Substitutions in a minibinder against a DUF4446 protein

The target is a DUF4446 domain-containing protein from the Parcubacteria group, and the sequence used may be one domain of it. The site considered here consists mostly of beta strands, with adjoining loops and a short stretch of helix.

Target sequence: MFNLFRKNKKEPENLEGVLKKLKILEVNLGELSRELEELKAQSRLFFKKVGFIRYNPFLGVGGDQSFSLALLDENNDGIVITSLFSREGNRVYAKTVEKGQSSYPLSEEEKQAIEKAKGS

The starting design is a 66-residue minibinder: GDDDDSIAARRRIAKEIKEIAKHATTPQQQLVFEIAQAAVLLRGLHKERLVEIIEAAIEEEERRRS

Predicted structure:
């Protein structure tokens, strides 16, 4: 027994009904195509590249609890996060990165984190 | 880039951030560190949303310091 017999029993089979189903399929295909394009665009914007450097604040107390972390997408756009542990306490900074560059002055460690992310 | 060595490297980075997060002095710093750990581990986190959350947490931290 083929599923065709069951399908045909559920719905009237006339030209108007077939045309309505074709229109619904066209709409569904358009929606799926649109969703696929959005998923492709979103995939390019995910943080897939990571660079991390941990360093000792040789300038004073606080130990080696400082780090710089770069989080970049496929276009090398993203953010670099720096946590500095110093005598005055812990400070956290973030700087935007565009195509591997920043409009903010970057520390040497921030540059190193970005370069590591670009190579990941 | 998506092989076992890359995953192991990411796990090491997340562990190091977790160790440093024990010294966080504010809730905003803790939030940034938790987001950083997730971003390192989950690869598929949406960039723009994370940037907005991180920037907001850092701005709140700066406001509290002044």

All structures and effects on binding come from a computer model of the interface, and none was measured. Each mutant is made from the best design so far and compared with it, and substitutions always refer to the binder.

1. E55L is predicted to be beneficial and is carried forward. The starting design cannot be placed reliably on the target, whereas this mutant docks with L55, in its third helix, against target I79. Leucine probably suits this hydrophobic neighbour better than glutamate, whose charge is costly to bury.

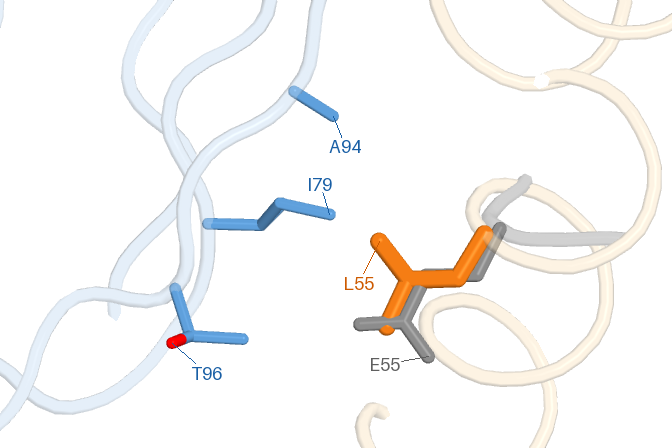
E55L near target I79, A94 and T96, with the old side chain gray, the new one orange and target residues blue. Each close-up shows one of several predicted models, with close polar atoms joined by dashes; the text goes by what most predictions agree on, which may be fewer bonds.

2. I58M is predicted to be neutral, so isoleucine stays. In the third helix, binder I58 lies across target V92, Y93 and A94, while methionine reaches only V92. A flexible hydrophobic side chain seems an adequate replacement despite its narrower contact.

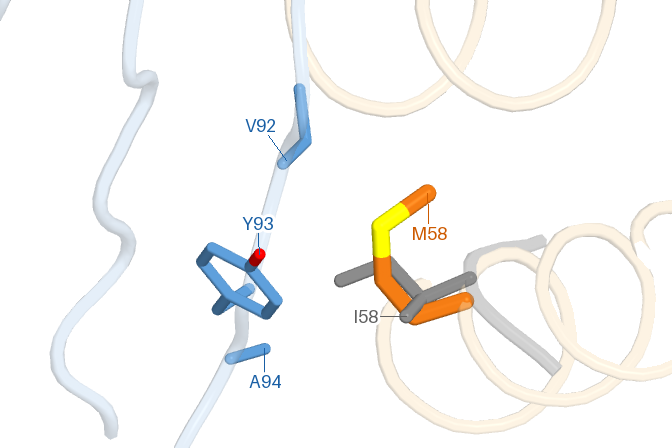
I58M with target V92, Y93 and A94.

3. I13L+L45I is far inferior by the score. Binder I13, in the first helix, had rested on target F52, and binder loop residue L45 had shared a backbone hydrogen bond with target F47. The mutant has no dependable docking position. Both substitutions merely move a side-chain branch, which suggests that shape matters at one or both sites.

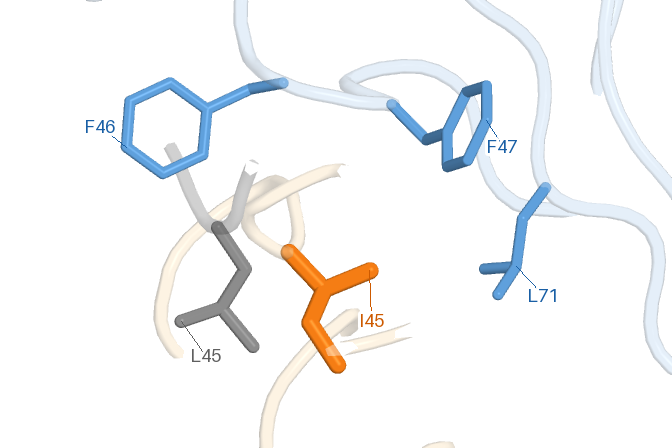
L45I with target F46, F47 and L71.

4. A36G+A39P is predicted to be strongly deleterious. In the binder's second helix, A36 had grazed target L69 and A39 had sat against target L71, but the placement now becomes uncertain. Glycine adds flexibility and proline cannot donate a backbone hydrogen bond, so either could destabilize this helix.

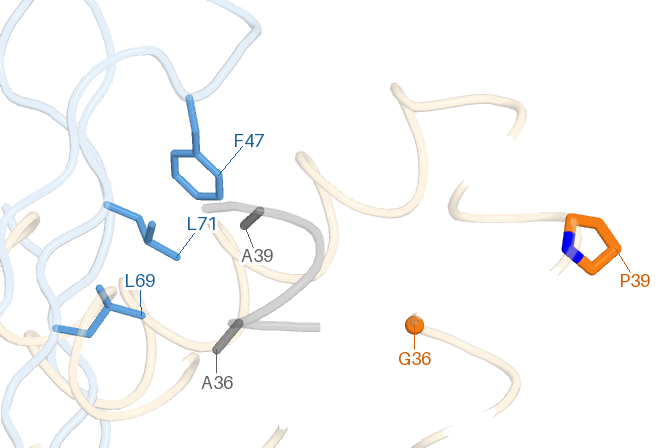
A36G+A39P laid onto the earlier design's pose, with target F47, L69 and L71.

5. E16S+H46D is about level by the score and is not kept. Binder E16, in the first helix, had contacted target F52 and formed a salt bridge with target R54, whereas serine only brushes target V50. Binder loop position 46 loses its contact with target F46. The mutant docks differently, which may offset these losses.

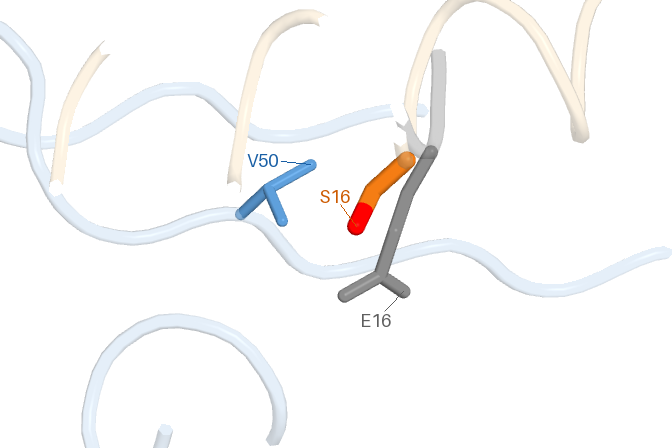
E16S near target V50, with the old binder laid onto the new pose.

6. For E48K the prediction is neutral, and glutamate stays. Binder E48, early in the third helix, only skims target L45, and lysine finds no lasting partner. The charge reversal is probably tolerated because it lies at the margin of the interface.

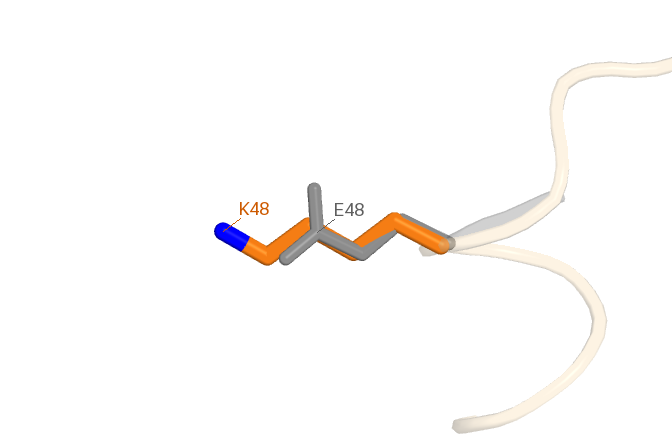
E48K, with no target residue close enough to draw.

7. E16L+R43S is predicted to be highly deleterious. Binder E16 had paired with target R54, and binder loop residue R43 had lightly touched target F47 and K48. No reliable binding arrangement remains. Leucine cannot form the salt bridge, but mutant 5 also lacked it and held level, so that loss is an incomplete explanation.

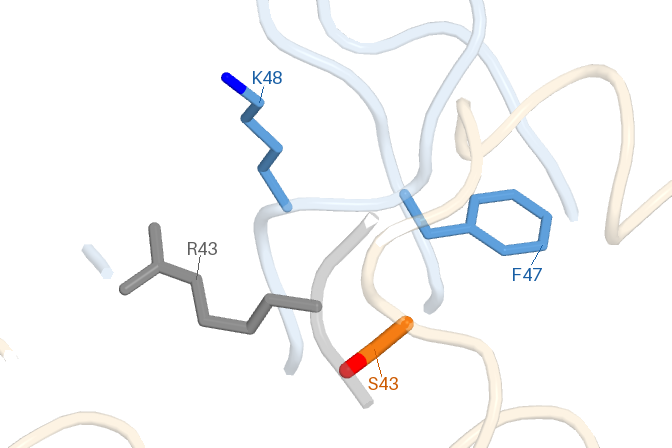
R43S laid onto the earlier design's pose, with target F47 and K48.

8. F33W+V40Y is much inferior by the score. In the binder's second helix, F33 had fitted against target F67, S83 and V92, and V40 against target L69. The mutant cannot be docked with confidence, perhaps because one or both larger side chains keep the helix from settling onto the strands.

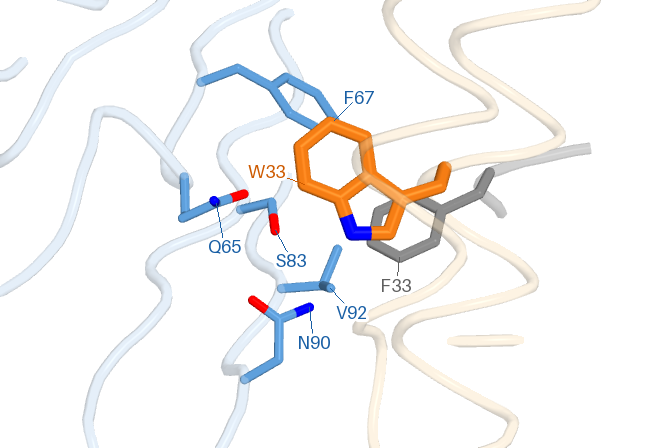
F33W laid onto the earlier design's pose, with target Q65, F67, S83, N90 and V92.

9. F33V+A36S is predicted to be deleterious. Valine removes the binder ring that met target F67, S83 and V92, while serine adds a hydroxyl near hydrophobic target L69. The placement again becomes uncertain, and either lost packing or added polarity could be responsible.

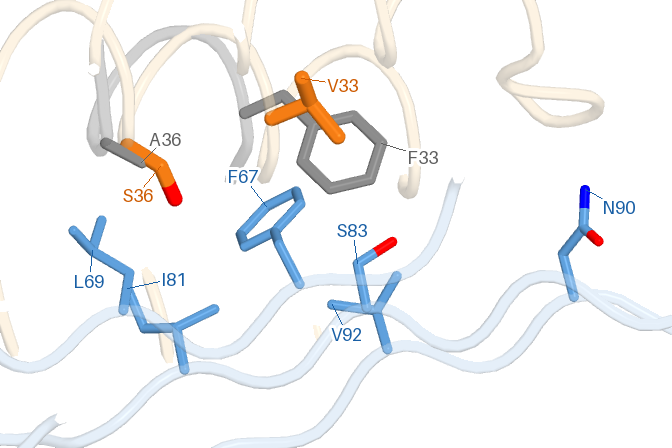
F33V+A36S with target F67, L69, I81, S83 and V92.

10. T25E+R43P is far superior by the score and becomes the best design so far. Binder loop residue T25 had no stable contact, but E25 lies against target G89 and N90 and hydrogen-bonds to the N90 backbone. In the binder's other loop, P43 grazes target F46 and F47, where arginine grazed F47 and K48. Binder Q29 gains a hydrogen bond to target N90, while binder V32 leaves target I81. The new bonds, a loop stiffened by proline, or both may explain the gain.

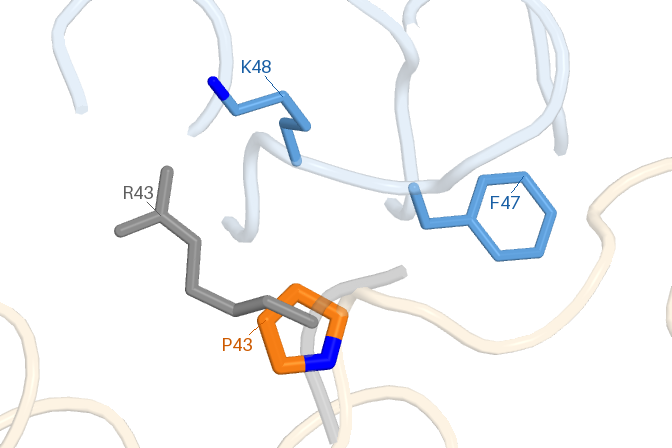
R43P with target F47 and K48.

11. R65Q is predicted to be deleterious. Binder R65, at the end of the third helix, lies against target R91 despite their shared positive charge, whereas glutamine hardly reaches it. Arginines can stack, and that contact may be worth more than relief from repulsion.

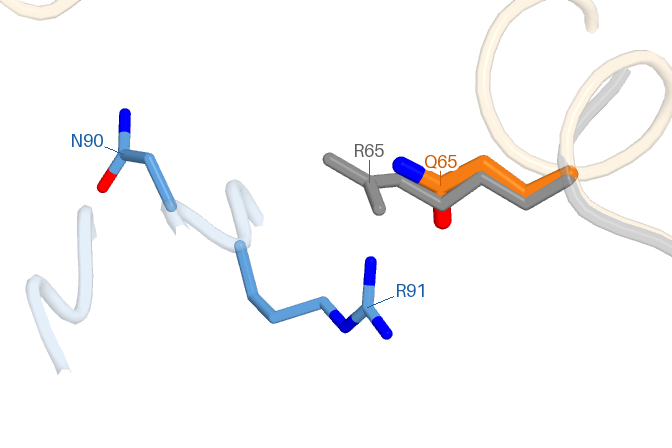
R65Q with target N90 and R91.

12. By the score, I20Y+H23G is greatly inferior. In the first helix, binder I20 had contacted target R54, Q65 and F67. Tyrosine lies along target Q65, S66 and F67, and hydrogen-bonds to R54 and the backbones of D64 and S66. However, glycine gives up the contact of binder H23 with target F85, and binder Q29 loses its packing against target N90. New hydrogen bonds do not guarantee a better prediction.

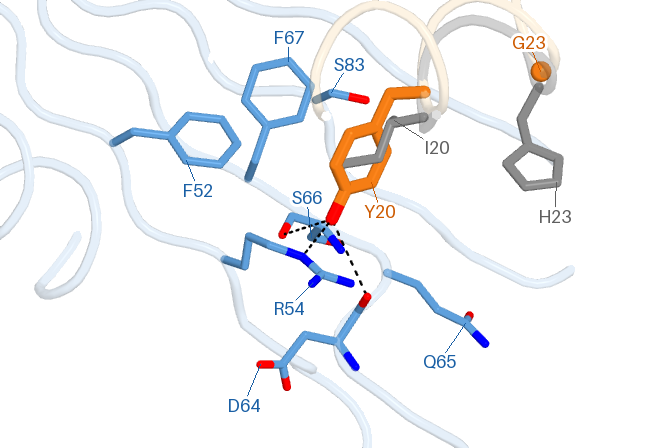
I20Y+H23G with target R54, D64, Q65, S66 and F67.

13. I20F is predicted to be deleterious. Phenylalanine keeps isoleucine's partners and adds target S66, and binder P43 gains a backbone hydrogen bond with target F47. Yet binder H23 parts from target F85, and binder K47 from target F46. As may be true of tyrosine, the ring seems to fit locally at the expense of contacts elsewhere.

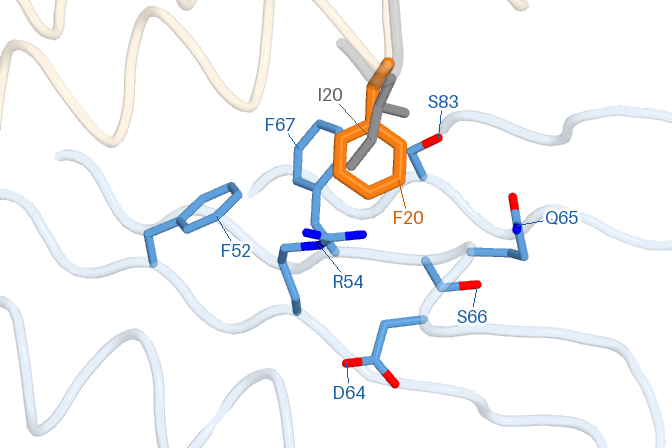
I20F with target R54, Q65, S66 and F67.

14. E16D+V51I is superior by the score, and both substitutions are carried forward. Binder D16 keeps the contact with target F52 and the salt bridge with target R54, and now also rests against that arginine. In the third helix, binder I51 adds target G78 to valine's partners, F47 and I79. Binder A39 gains target F47, although binder Q29 loses a hydrogen bond to target N90. Closer packing at either substituted site could account for the improvement.

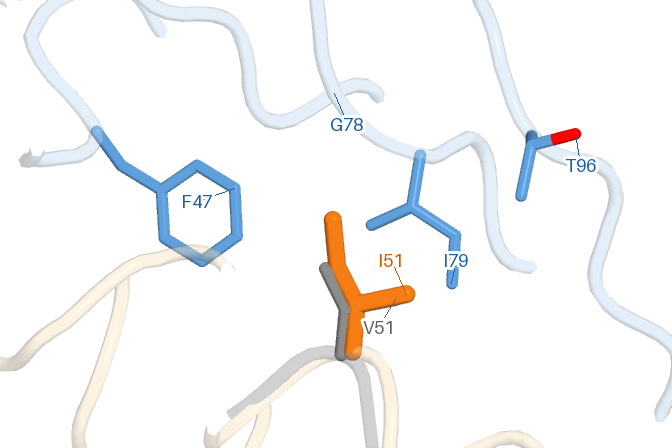
V51I with target F47, G78, I79 and T96.

15. I51A is predicted to be severely deleterious. Alanine keeps none of isoleucine's contacts with target F47, G78 and I79, and binder A39 also loses target F47. This single substitution suggests that filling the hydrophobic patch is important.

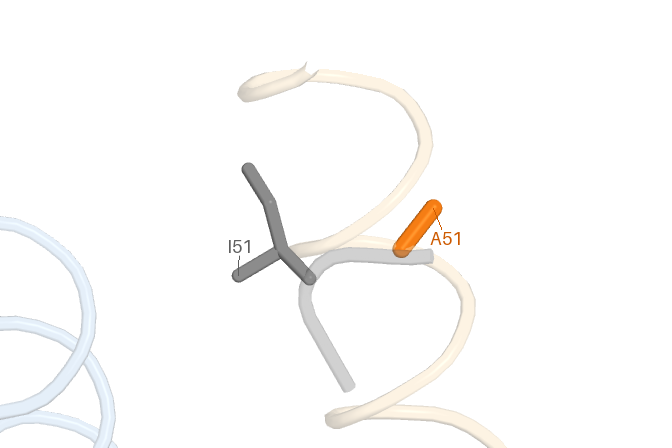
I51A, with the old binder laid onto the new pose and no target residue close enough to draw.

16. H46T+E59D comes out far inferior by the score. Binder H46 had leaned on target F46, while threonine only brushes target L45, and binder K47 loses target F46 too. Binder position 59, in the third helix, has no persistent contact before or after. The loop change is the more visible cause, but aspartate could also weaken the helix.

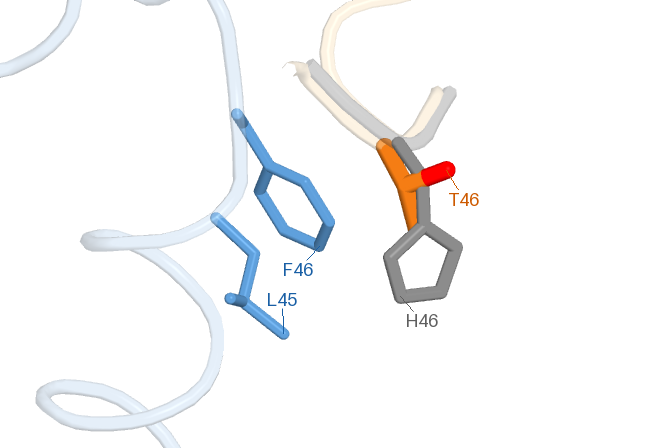
H46T with target L45 and F46.

17. For L55W the prediction is deleterious. Tryptophan meets target A94 in place of I79. Binder Q29 regains a hydrogen bond to target N90, but binder A39, I54 and I58 lose target F47, I79 and V92, respectively. Position 55 appears to favor a hydrophobic side chain of moderate size.

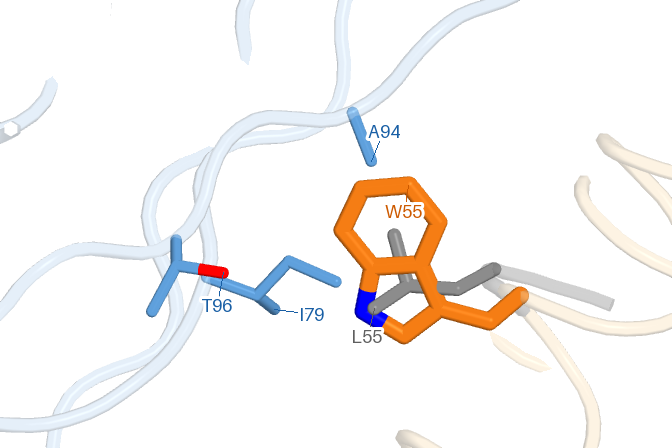
L55W with target I79, A94 and T96.

18. I13L alone is predicted to be strongly deleterious. Isoleucine spans target V50 and F52, while leucine retains only F52. Binder A39 loses target F47, although binder L45 gains a backbone hydrogen bond to it. Isoleucine's branching seems to matter here, and its loss may also have contributed to the result for mutant 3.

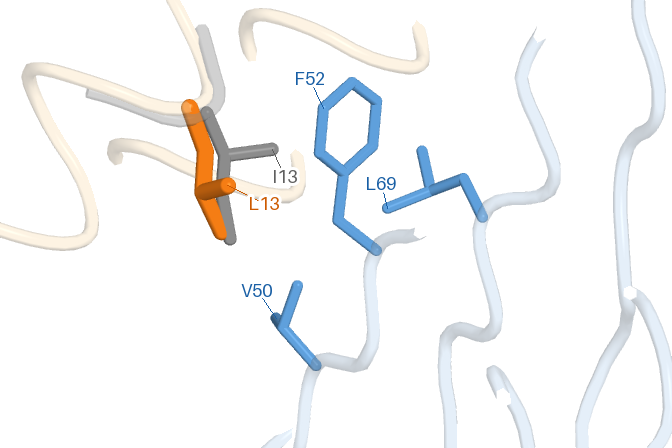
I13L with target V50, F52 and L69.

19. Q29L+I51L is much inferior by the score. In the second helix, binder L29 still contacts target N90 and V92 but lacks glutamine's hydrogen bond to the N90 backbone. Binder L51 keeps target F47 and I79 but loses G78. Binder E25 also loses target G89 and its own bond to the N90 backbone, and binder H23 its bond to target Q65. A disrupted polar network is a plausible cause, though its effect cannot be separated from the change in shape at position 51.

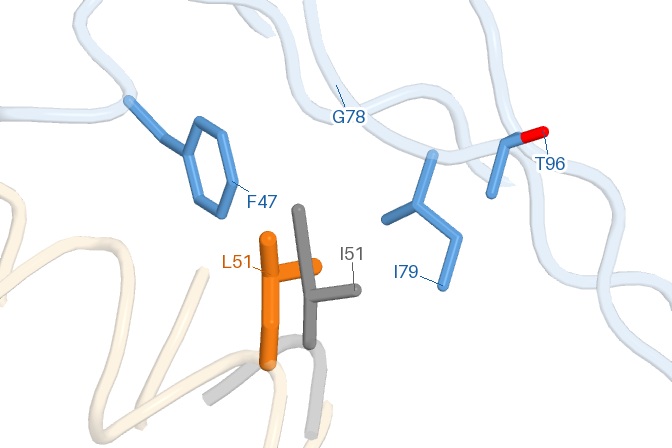
I51L with target F47, G78, I79 and T96.

The best design overall is mutant 14, which carries E16D+T25E+R43P+V51I+E55L. It is far superior to the start by the score, and its interface is predicted with confidence.

Final sequence: GDDDDSIAARRRIAKDIKEIAKHAETPQQQLVFEIAQAAVLLPGLHKERLIEIILAAIEEEERRRS

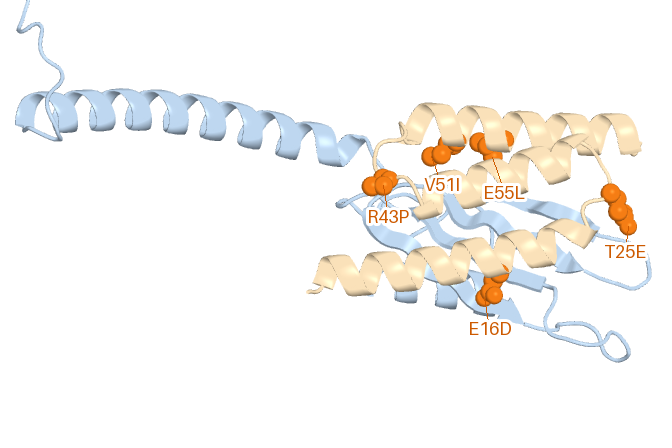
The final complex, with the target pale blue, the binder pale orange and side chains that differ from the start as orange spheres.

Against this target, the predictions favor closely fitted hydrophobic side chains across the strands. In the binder's first helix, that means isoleucine at 13, 17 and 20, covering target V50, F52 and F67. In the second, binder F33 meets target F67, S83 and V92, while compact A39 and V40 meet target L71 and L69. In the third, binder I51, I54 and L55 gather around target I79, and position 58 offers isoleucine or methionine to target V92.

Around this core, the predictions favor hydrogen-bonding side chains such as binder E25 and Q29 beside target N90, and histidines at 23 and 46 against target F85 and F46. The best design also has proline in the loop at 43, pairs its D16, K47 and E62 with target R54, D73 and R91, and keeps R65 against target R91 despite the like charge.

Single substitutions argue against leucine at binder position 13, phenylalanine at 20, alanine at 51, glutamate or tryptophan at 55, and glutamine at 65. With less certainty, paired substitutions argue against resizing binder F33, removing the polar group at 29, or placing glycine or proline within the contacting helices.